# Edits to a minibinder against a CheX-like domain

The starting design was an 88-residue minibinder that sat with a loop and its fourth helix against a chemotaxis phosphatase CheX-like domain-containing protein from unclassified Candidatus Omnitrophota. None of these binders was made or assayed, so all structures and outcomes are predictions.

Target sequence: MMFAKAQNKELETFAQILSQSVIALFQERGQASFSQPPKLEQKNIYEYEGRMRVDGMEKFNNEATYISAVNYYLNAADMAKHKAIGVVVVYVPQDYLAKMMKTLQYPLFDDDNDDALRDSCGTLCNIIAGRFKSDMKAAGYQELEMSPFINFRNSSFSGVEFCGSEFQKYDLNFFLENNQKKMVIELSIGIVPKR

Starting design: SSEYDFDFTREEAEEFLALLRSPEGQEEALEAIANGDTDDSSVAGRLAAKVLAVAPALGDPEFKPLSDGLKERLVRFLIRKLEEALAA

The binder's helix 4 lay against target Phe109 and nearby aspartates, while its loop ran past target Pro107 toward Arg29, Ile127 and Arg131. Each design was made from, and compared with, the best so far, called the parent. All edited residues belong to the binder.

## Design 1: Y4T, A57L, R73H

Tyr4 had packed on target Pro107 and Phe109, and Ala57 had grazed target Gln105. Arg73 had lain against target Phe109 and Ala116, forming salt bridges with Asp112 and Asp119. The design scored far below the parent. No reliable pose emerged, and no single edit could be blamed.

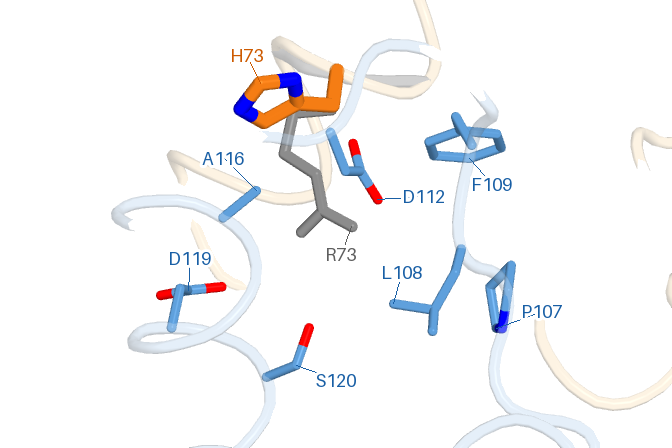
R73H overlaid on the parent's pose near target Phe109, Asp112 and Asp119, with the old side chain gray, the new one orange and target residues blue. Throughout, dashed lines are the polar contacts of just the one model drawn; some don't hold up in repeat predictions, and the text doesn't count them.

## Design 2: E3M

Loop residue Glu3 had formed a salt bridge with target Lys102. The predicted effect was about neutral, and the parent was kept. Methionine only brushed target Leu108, suggesting that the bridge contributed little.

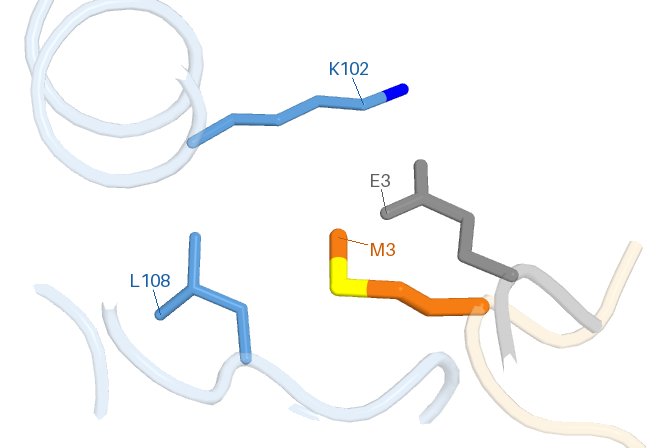
E3M with target Lys102 and Leu108.

## Design 3: L74F

Leu74, in helix 4, had packed on target Phe109. Phenylalanine came out behind in the prediction. The model could not place the binder reliably; a rigid ring may suit this spot less well than leucine.

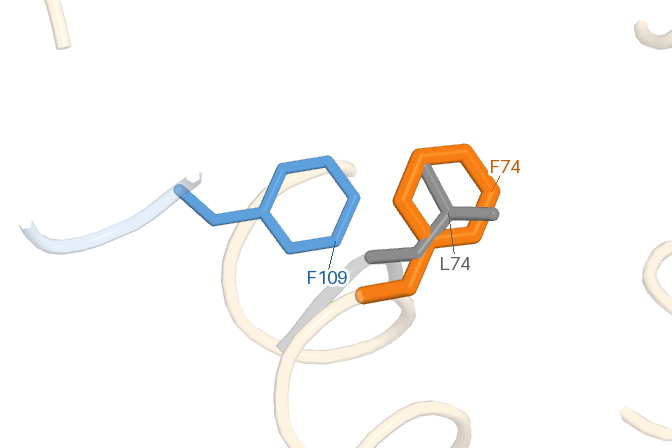
L74F beside target Phe109.

## Design 4: F63M

In the loop, Phe63 had rested on target Ile127. This design scored above the parent and replaced it. Met63 packed on target Tyr106 and Thr123, and the backbone of binder Leu70 gained a hydrogen bond to target Asp119. The flexible side chain probably let the loop settle more closely.

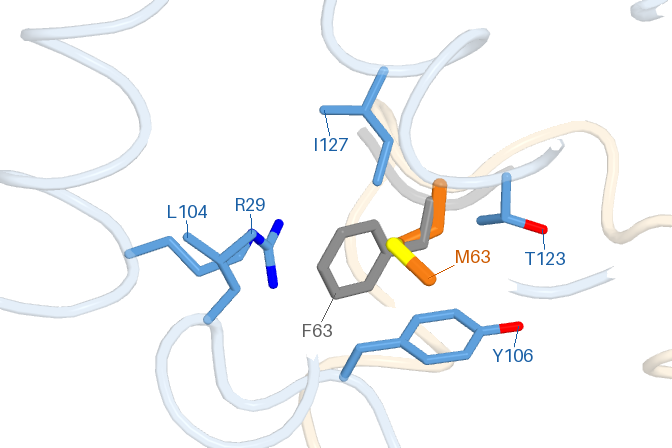
F63M among target Tyr106, Thr123 and Ile127.

## Design 5: A55I

Loop residue Ala55 had made no lasting contact with the target. The predicted effect was positive, and A55I was carried forward alongside F63M. Isoleucine reached target Pro107, plausibly covering more of its nonpolar ring. Binder Glu62 gained packing on target Arg131 but lost its salt bridge to Arg29.

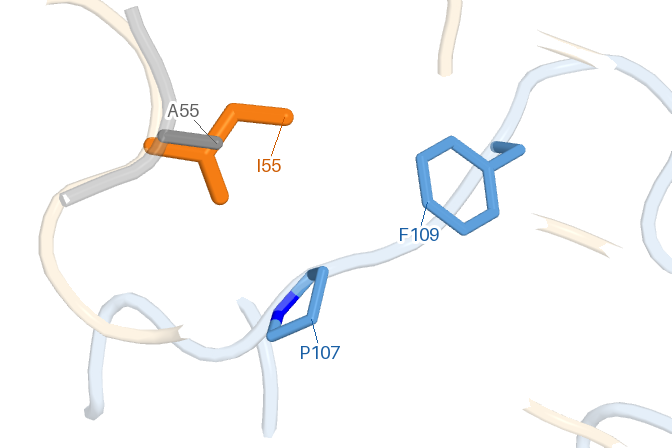
A55I near target Pro107 and Phe109.

## Design 6: E62Q

Glu62 had packed against target Arg131 and formed a salt bridge with it. The design came out far behind in the prediction. Glutamine merely skimmed target Arg29 and Ile127. Since it is similar in size but neutral, the missing charge was the likely cause.

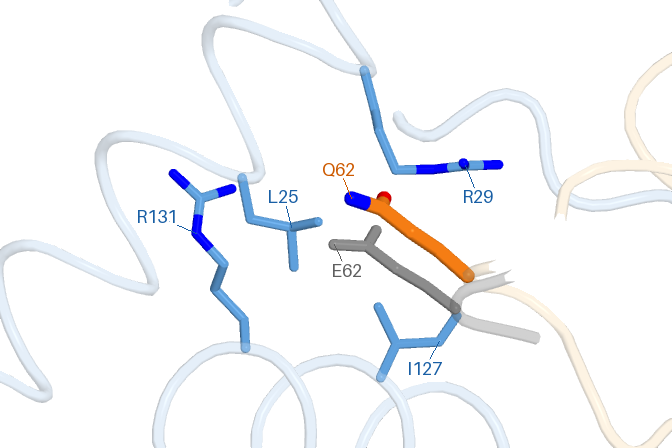
E62Q with target Arg29, Ile127 and Arg131.

## Design 7: A57N

Ala57, in the loop, had packed on target Tyr106. The predicted effect was strongly negative. Asn57 hydrogen-bonded to the backbone of target Leu104 and Gln105 and packed on Gln105 and Tyr106, while binder Glu62 lost its packing on target Arg131. The added contacts did not explain the decline, though the larger residue may have shifted the loop.

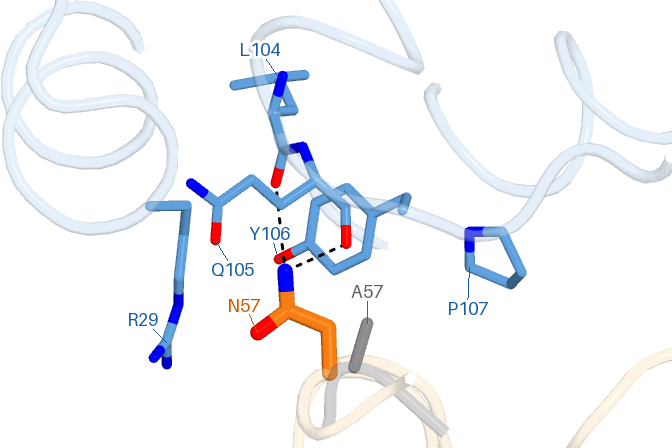
A57N beside target Leu104, Gln105 and Tyr106.

## Design 8: E62Q, L70A, R76A

Glu62 had paired with target Arg131. In helix 4, Leu70 had packed on target Phe109 and Arg76 had bridged to target Asp111. The combination scored far below the parent and gave no dependable pose. E62Q had been very costly alone, so the other edits could not be judged.

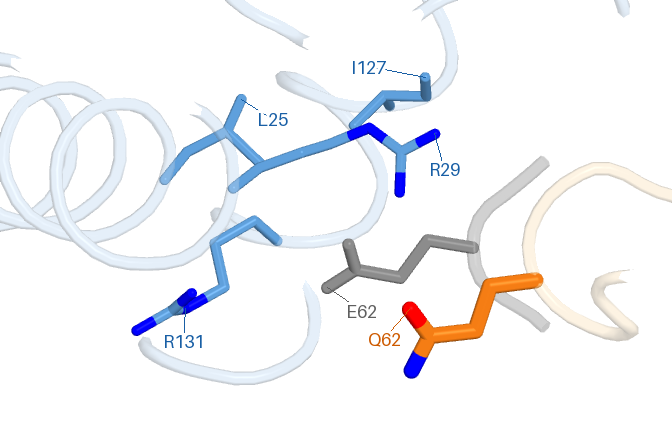
E62Q near target Leu25, Arg29, Ile127 and Arg131.

## Design 9: L58K, K64R, L74F

Leu58 had packed on target Pro107, Lys64 had grazed target Asn126, and Leu74 had met target Phe109. Together the edits came out well behind in the prediction, with the binder's placement uncertain. L74F was already unfavorable, and a charge against the proline may have added to the cost.

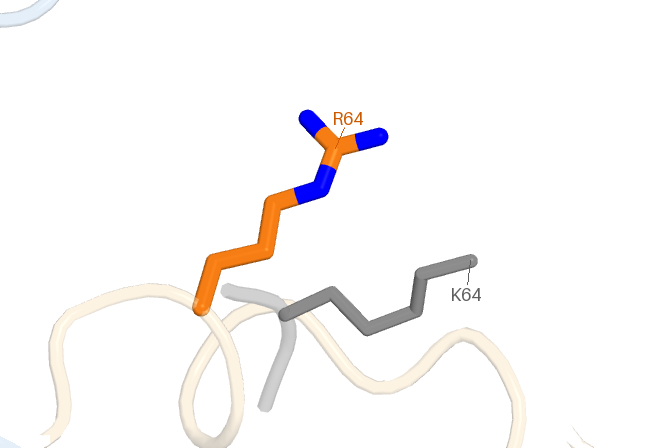
K64R, with no target residue near enough to draw.

## Design 10: E62D

This edit shortened Glu62, the salt-bridge partner of target Arg131, by one carbon. The predicted effect was negative. Aspartate made only glancing contact with target Tyr106 and Ile127. Its decline was milder than glutamine's, suggesting that charge helped but reach was needed too.

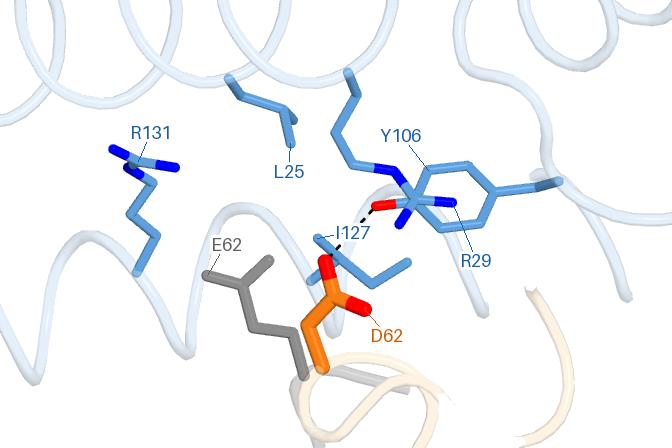
E62D with target Tyr106, Ile127 and Arg131.

## Design 11: R73K

Arg73 had packed on target Phe109 and Ala116 while bridging to Asp112 and Asp119. Lysine scored far below arginine, and no trustworthy pose was found. Positive charge alone was apparently insufficient; arginine's broad, flat guanidinium group may be needed to combine packing with salt bridges.

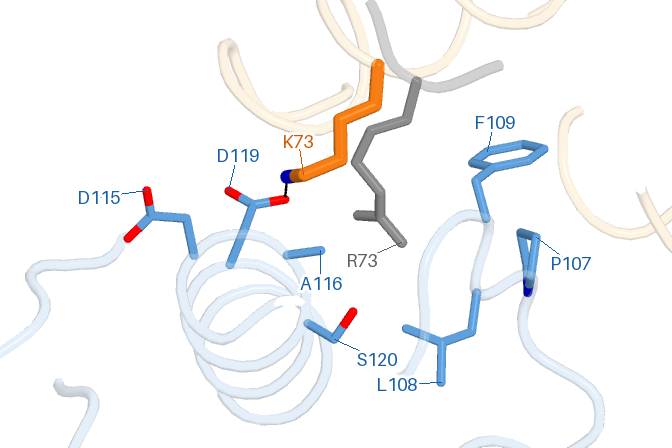
R73K among target Phe109, Ala116 and Asp119.

## Design 12: A57K

Lysine replaced Ala57, which had rested on target Tyr106. The design fell far behind in the prediction. Lys57 packed on target Gln105 and brought its positive charge close to Arg29, while binder Glu62 switched from target Arg131 to Arg29. As with asparagine, added bulk may have displaced the loop, here compounded by repulsion.

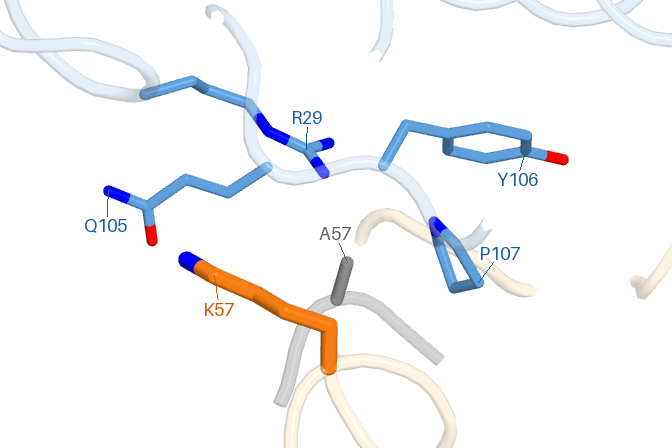
A57K near target Arg29, Gln105 and Tyr106.

## Design 13: K64E

Loop residue Lys64 had only brushed target Asn126. Reversing its charge had a large negative predicted effect. Glu64 packed on target Ile127, but binder Glu62 left target Arg131 and binder Met63 left target Pro107. Gains by binder Leu70 on target Tyr106 and binder Arg80 on target Asp111 apparently did not offset the loop's rearrangement.

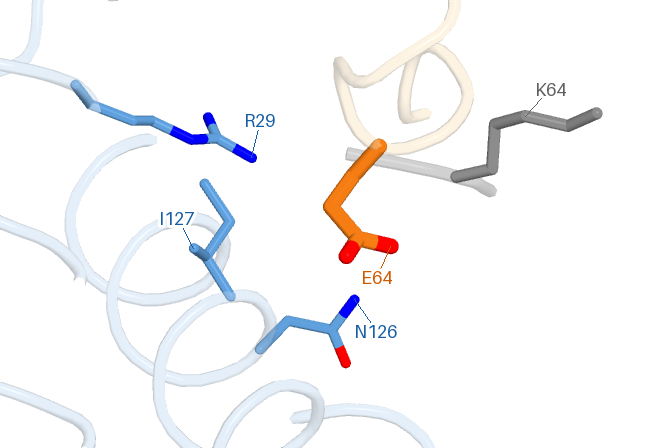
K64E with target Arg29, Asn126 and Ile127.

## Design 14: A57S, D60S, E62N

Ala57 had packed on target Tyr106, while Asp60 and Glu62 had formed salt bridges with target Arg29 and Arg131, respectively. The design scored far below the parent. Ser57 and Asn62 barely reached the target, Ser60 made no stable contact, and binder Ser67 left target Phe149. Helix 4 gained contacts, but losing both acids probably outweighed them.

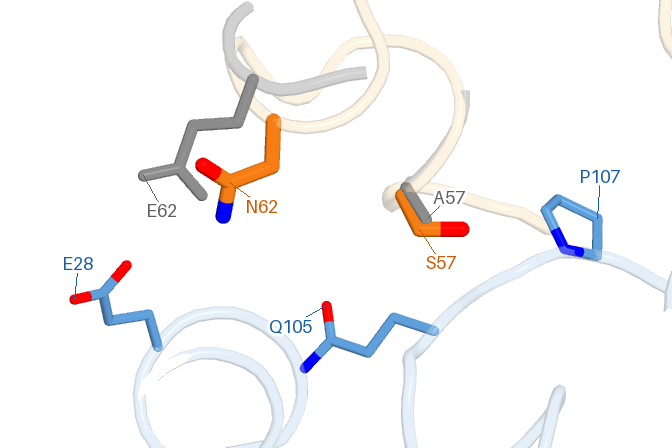
E62N and A57S near target Glu28, Gln105 and Pro107, with the parent overlaid on the new pose.

## Design 15: E3N, A57V, L74F

Glu3 had paired with target Lys102, Ala57 had touched target Tyr106, and Leu74 had packed on target Phe109. The predicted effect was strongly negative. Asn3 hydrogen-bonded to the backbone of target Leu108, Val57 packed on target Pro107, and Phe74 stayed on target Phe109. Binder Glu62 and Met63 lost packing on target Arg131 and Pro107, respectively, again suggesting a disturbed loop, although no edit was isolated.

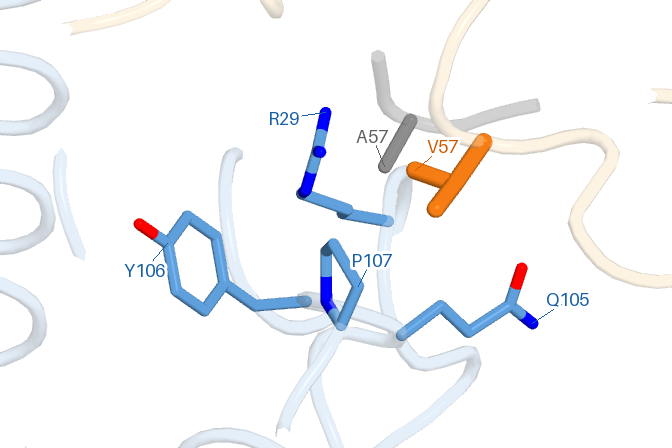
A57V beside target Gln105, Tyr106 and Pro107.

## Design 16: Y4L, K64S, R73E

Tyr4 had packed on target Phe109, and Lys64 had skimmed target Asn126. Arg73 had contacted target Phe109, Ala116, Asp112 and Asp119. This set came out far behind in the prediction and yielded no credible pose. Placing an acid among the target's aspartates was a plausible cause, though the other edits may have contributed.

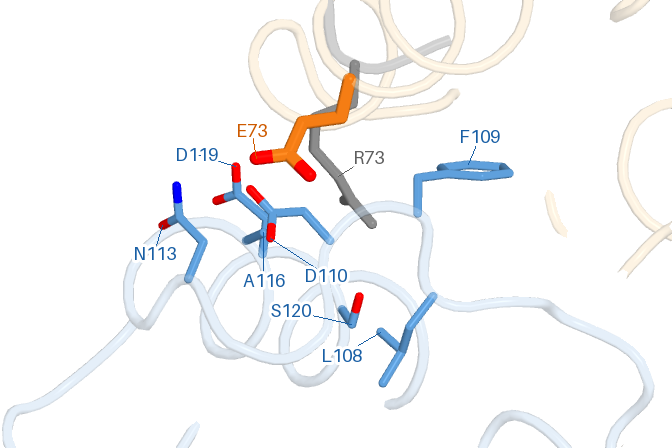
R73E near target Phe109, Asp110 and Asp119.

## Design 17: D60K

Asp60, in the loop, had formed a salt bridge with target Arg29. The design scored far below the parent. Lys60 lay near that same arginine, presumably turning attraction into repulsion, and binder Glu62 lost its hold on target Arg131.

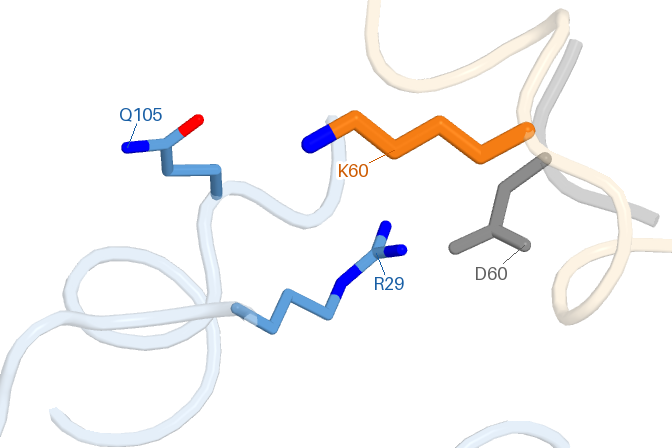
D60K with target Arg29 and Gln105.

## Design 18: L66W, G69L, F77A

Loop residue Leu66 had made no persistent target contact. In helix 4, Gly69 had grazed target Asp119 and Phe77 had packed on target Phe109. The design came out ahead in the prediction, and all three edits were kept.

Leu69 packed on target Asp115 and Asp119, Ala77 still touched target Phe109, and Trp66 had no steady contact. Binder Tyr4 gained packing on target Leu108 and binder Arg80 bridged to target Asp111, although binder Glu3 came near the like-charged target Asp110. Leucine may have filled a gap and steadied the helix, but the credit could not be divided.

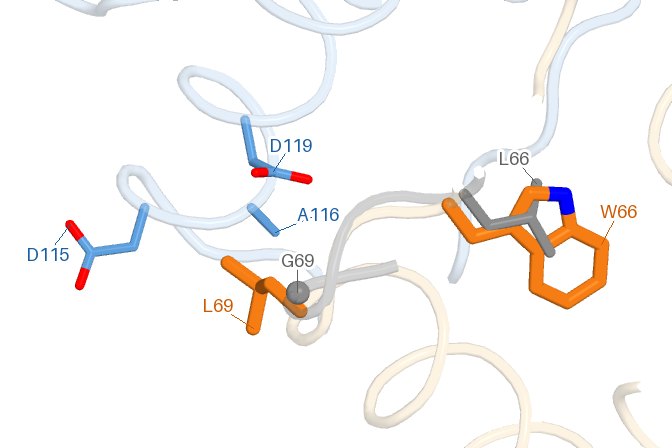
G69L and L66W with target Asp115, Ala116 and Asp119.

## The final design

Design 18 was the best overall, carrying A55I, F63M, L66W, G69L and F77A. It scored far above the starting design, and its interface was predicted with confidence.

Final sequence: SSEYDFDFTREEAEEFLALLRSPEGQEEALEAIANGDTDDSSVAGRLAAKVLAVIPALGDPEMKPWSDLLKERLVRALIRKLEEALAA

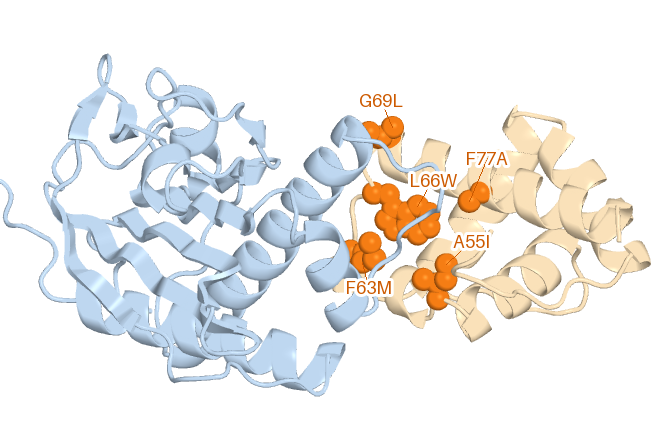
The final complex, with the target pale blue, the binder pale orange and side chains that differ from the start as orange spheres.

## What this target wants from a binder

The predictions favor nonpolar cover for the target's Tyr106, Pro107 and Phe109. Binder Ile55, Ala57, Leu58 and Met63 covered the first two, while binder Tyr4, Leu74 and Ala77 met Phe109. Isoleucine at 55 and methionine at 63 each helped alone; Trp66, Leu69 and Ala77 were supported only as a set.

Around this patch, the predictions favor complementary charges of the right shape. Binder Asp60 faced target Arg29, and binder position 62 needed glutamate's charge and length to engage target Arg131. Binder Arg73, lying on target Phe109 and bridging to Asp112, could not be replaced even by lysine. Binder Arg76 and Arg80 paired with target Asp111, though neither was tested alone.

The predictions argue against enlarging binder Ala57, putting phenylalanine at 74, placing an acid at 64 or bringing positive charge near target Arg29. New contacts did not rescue designs in which binder Glu62 loosened its hold on target Arg131.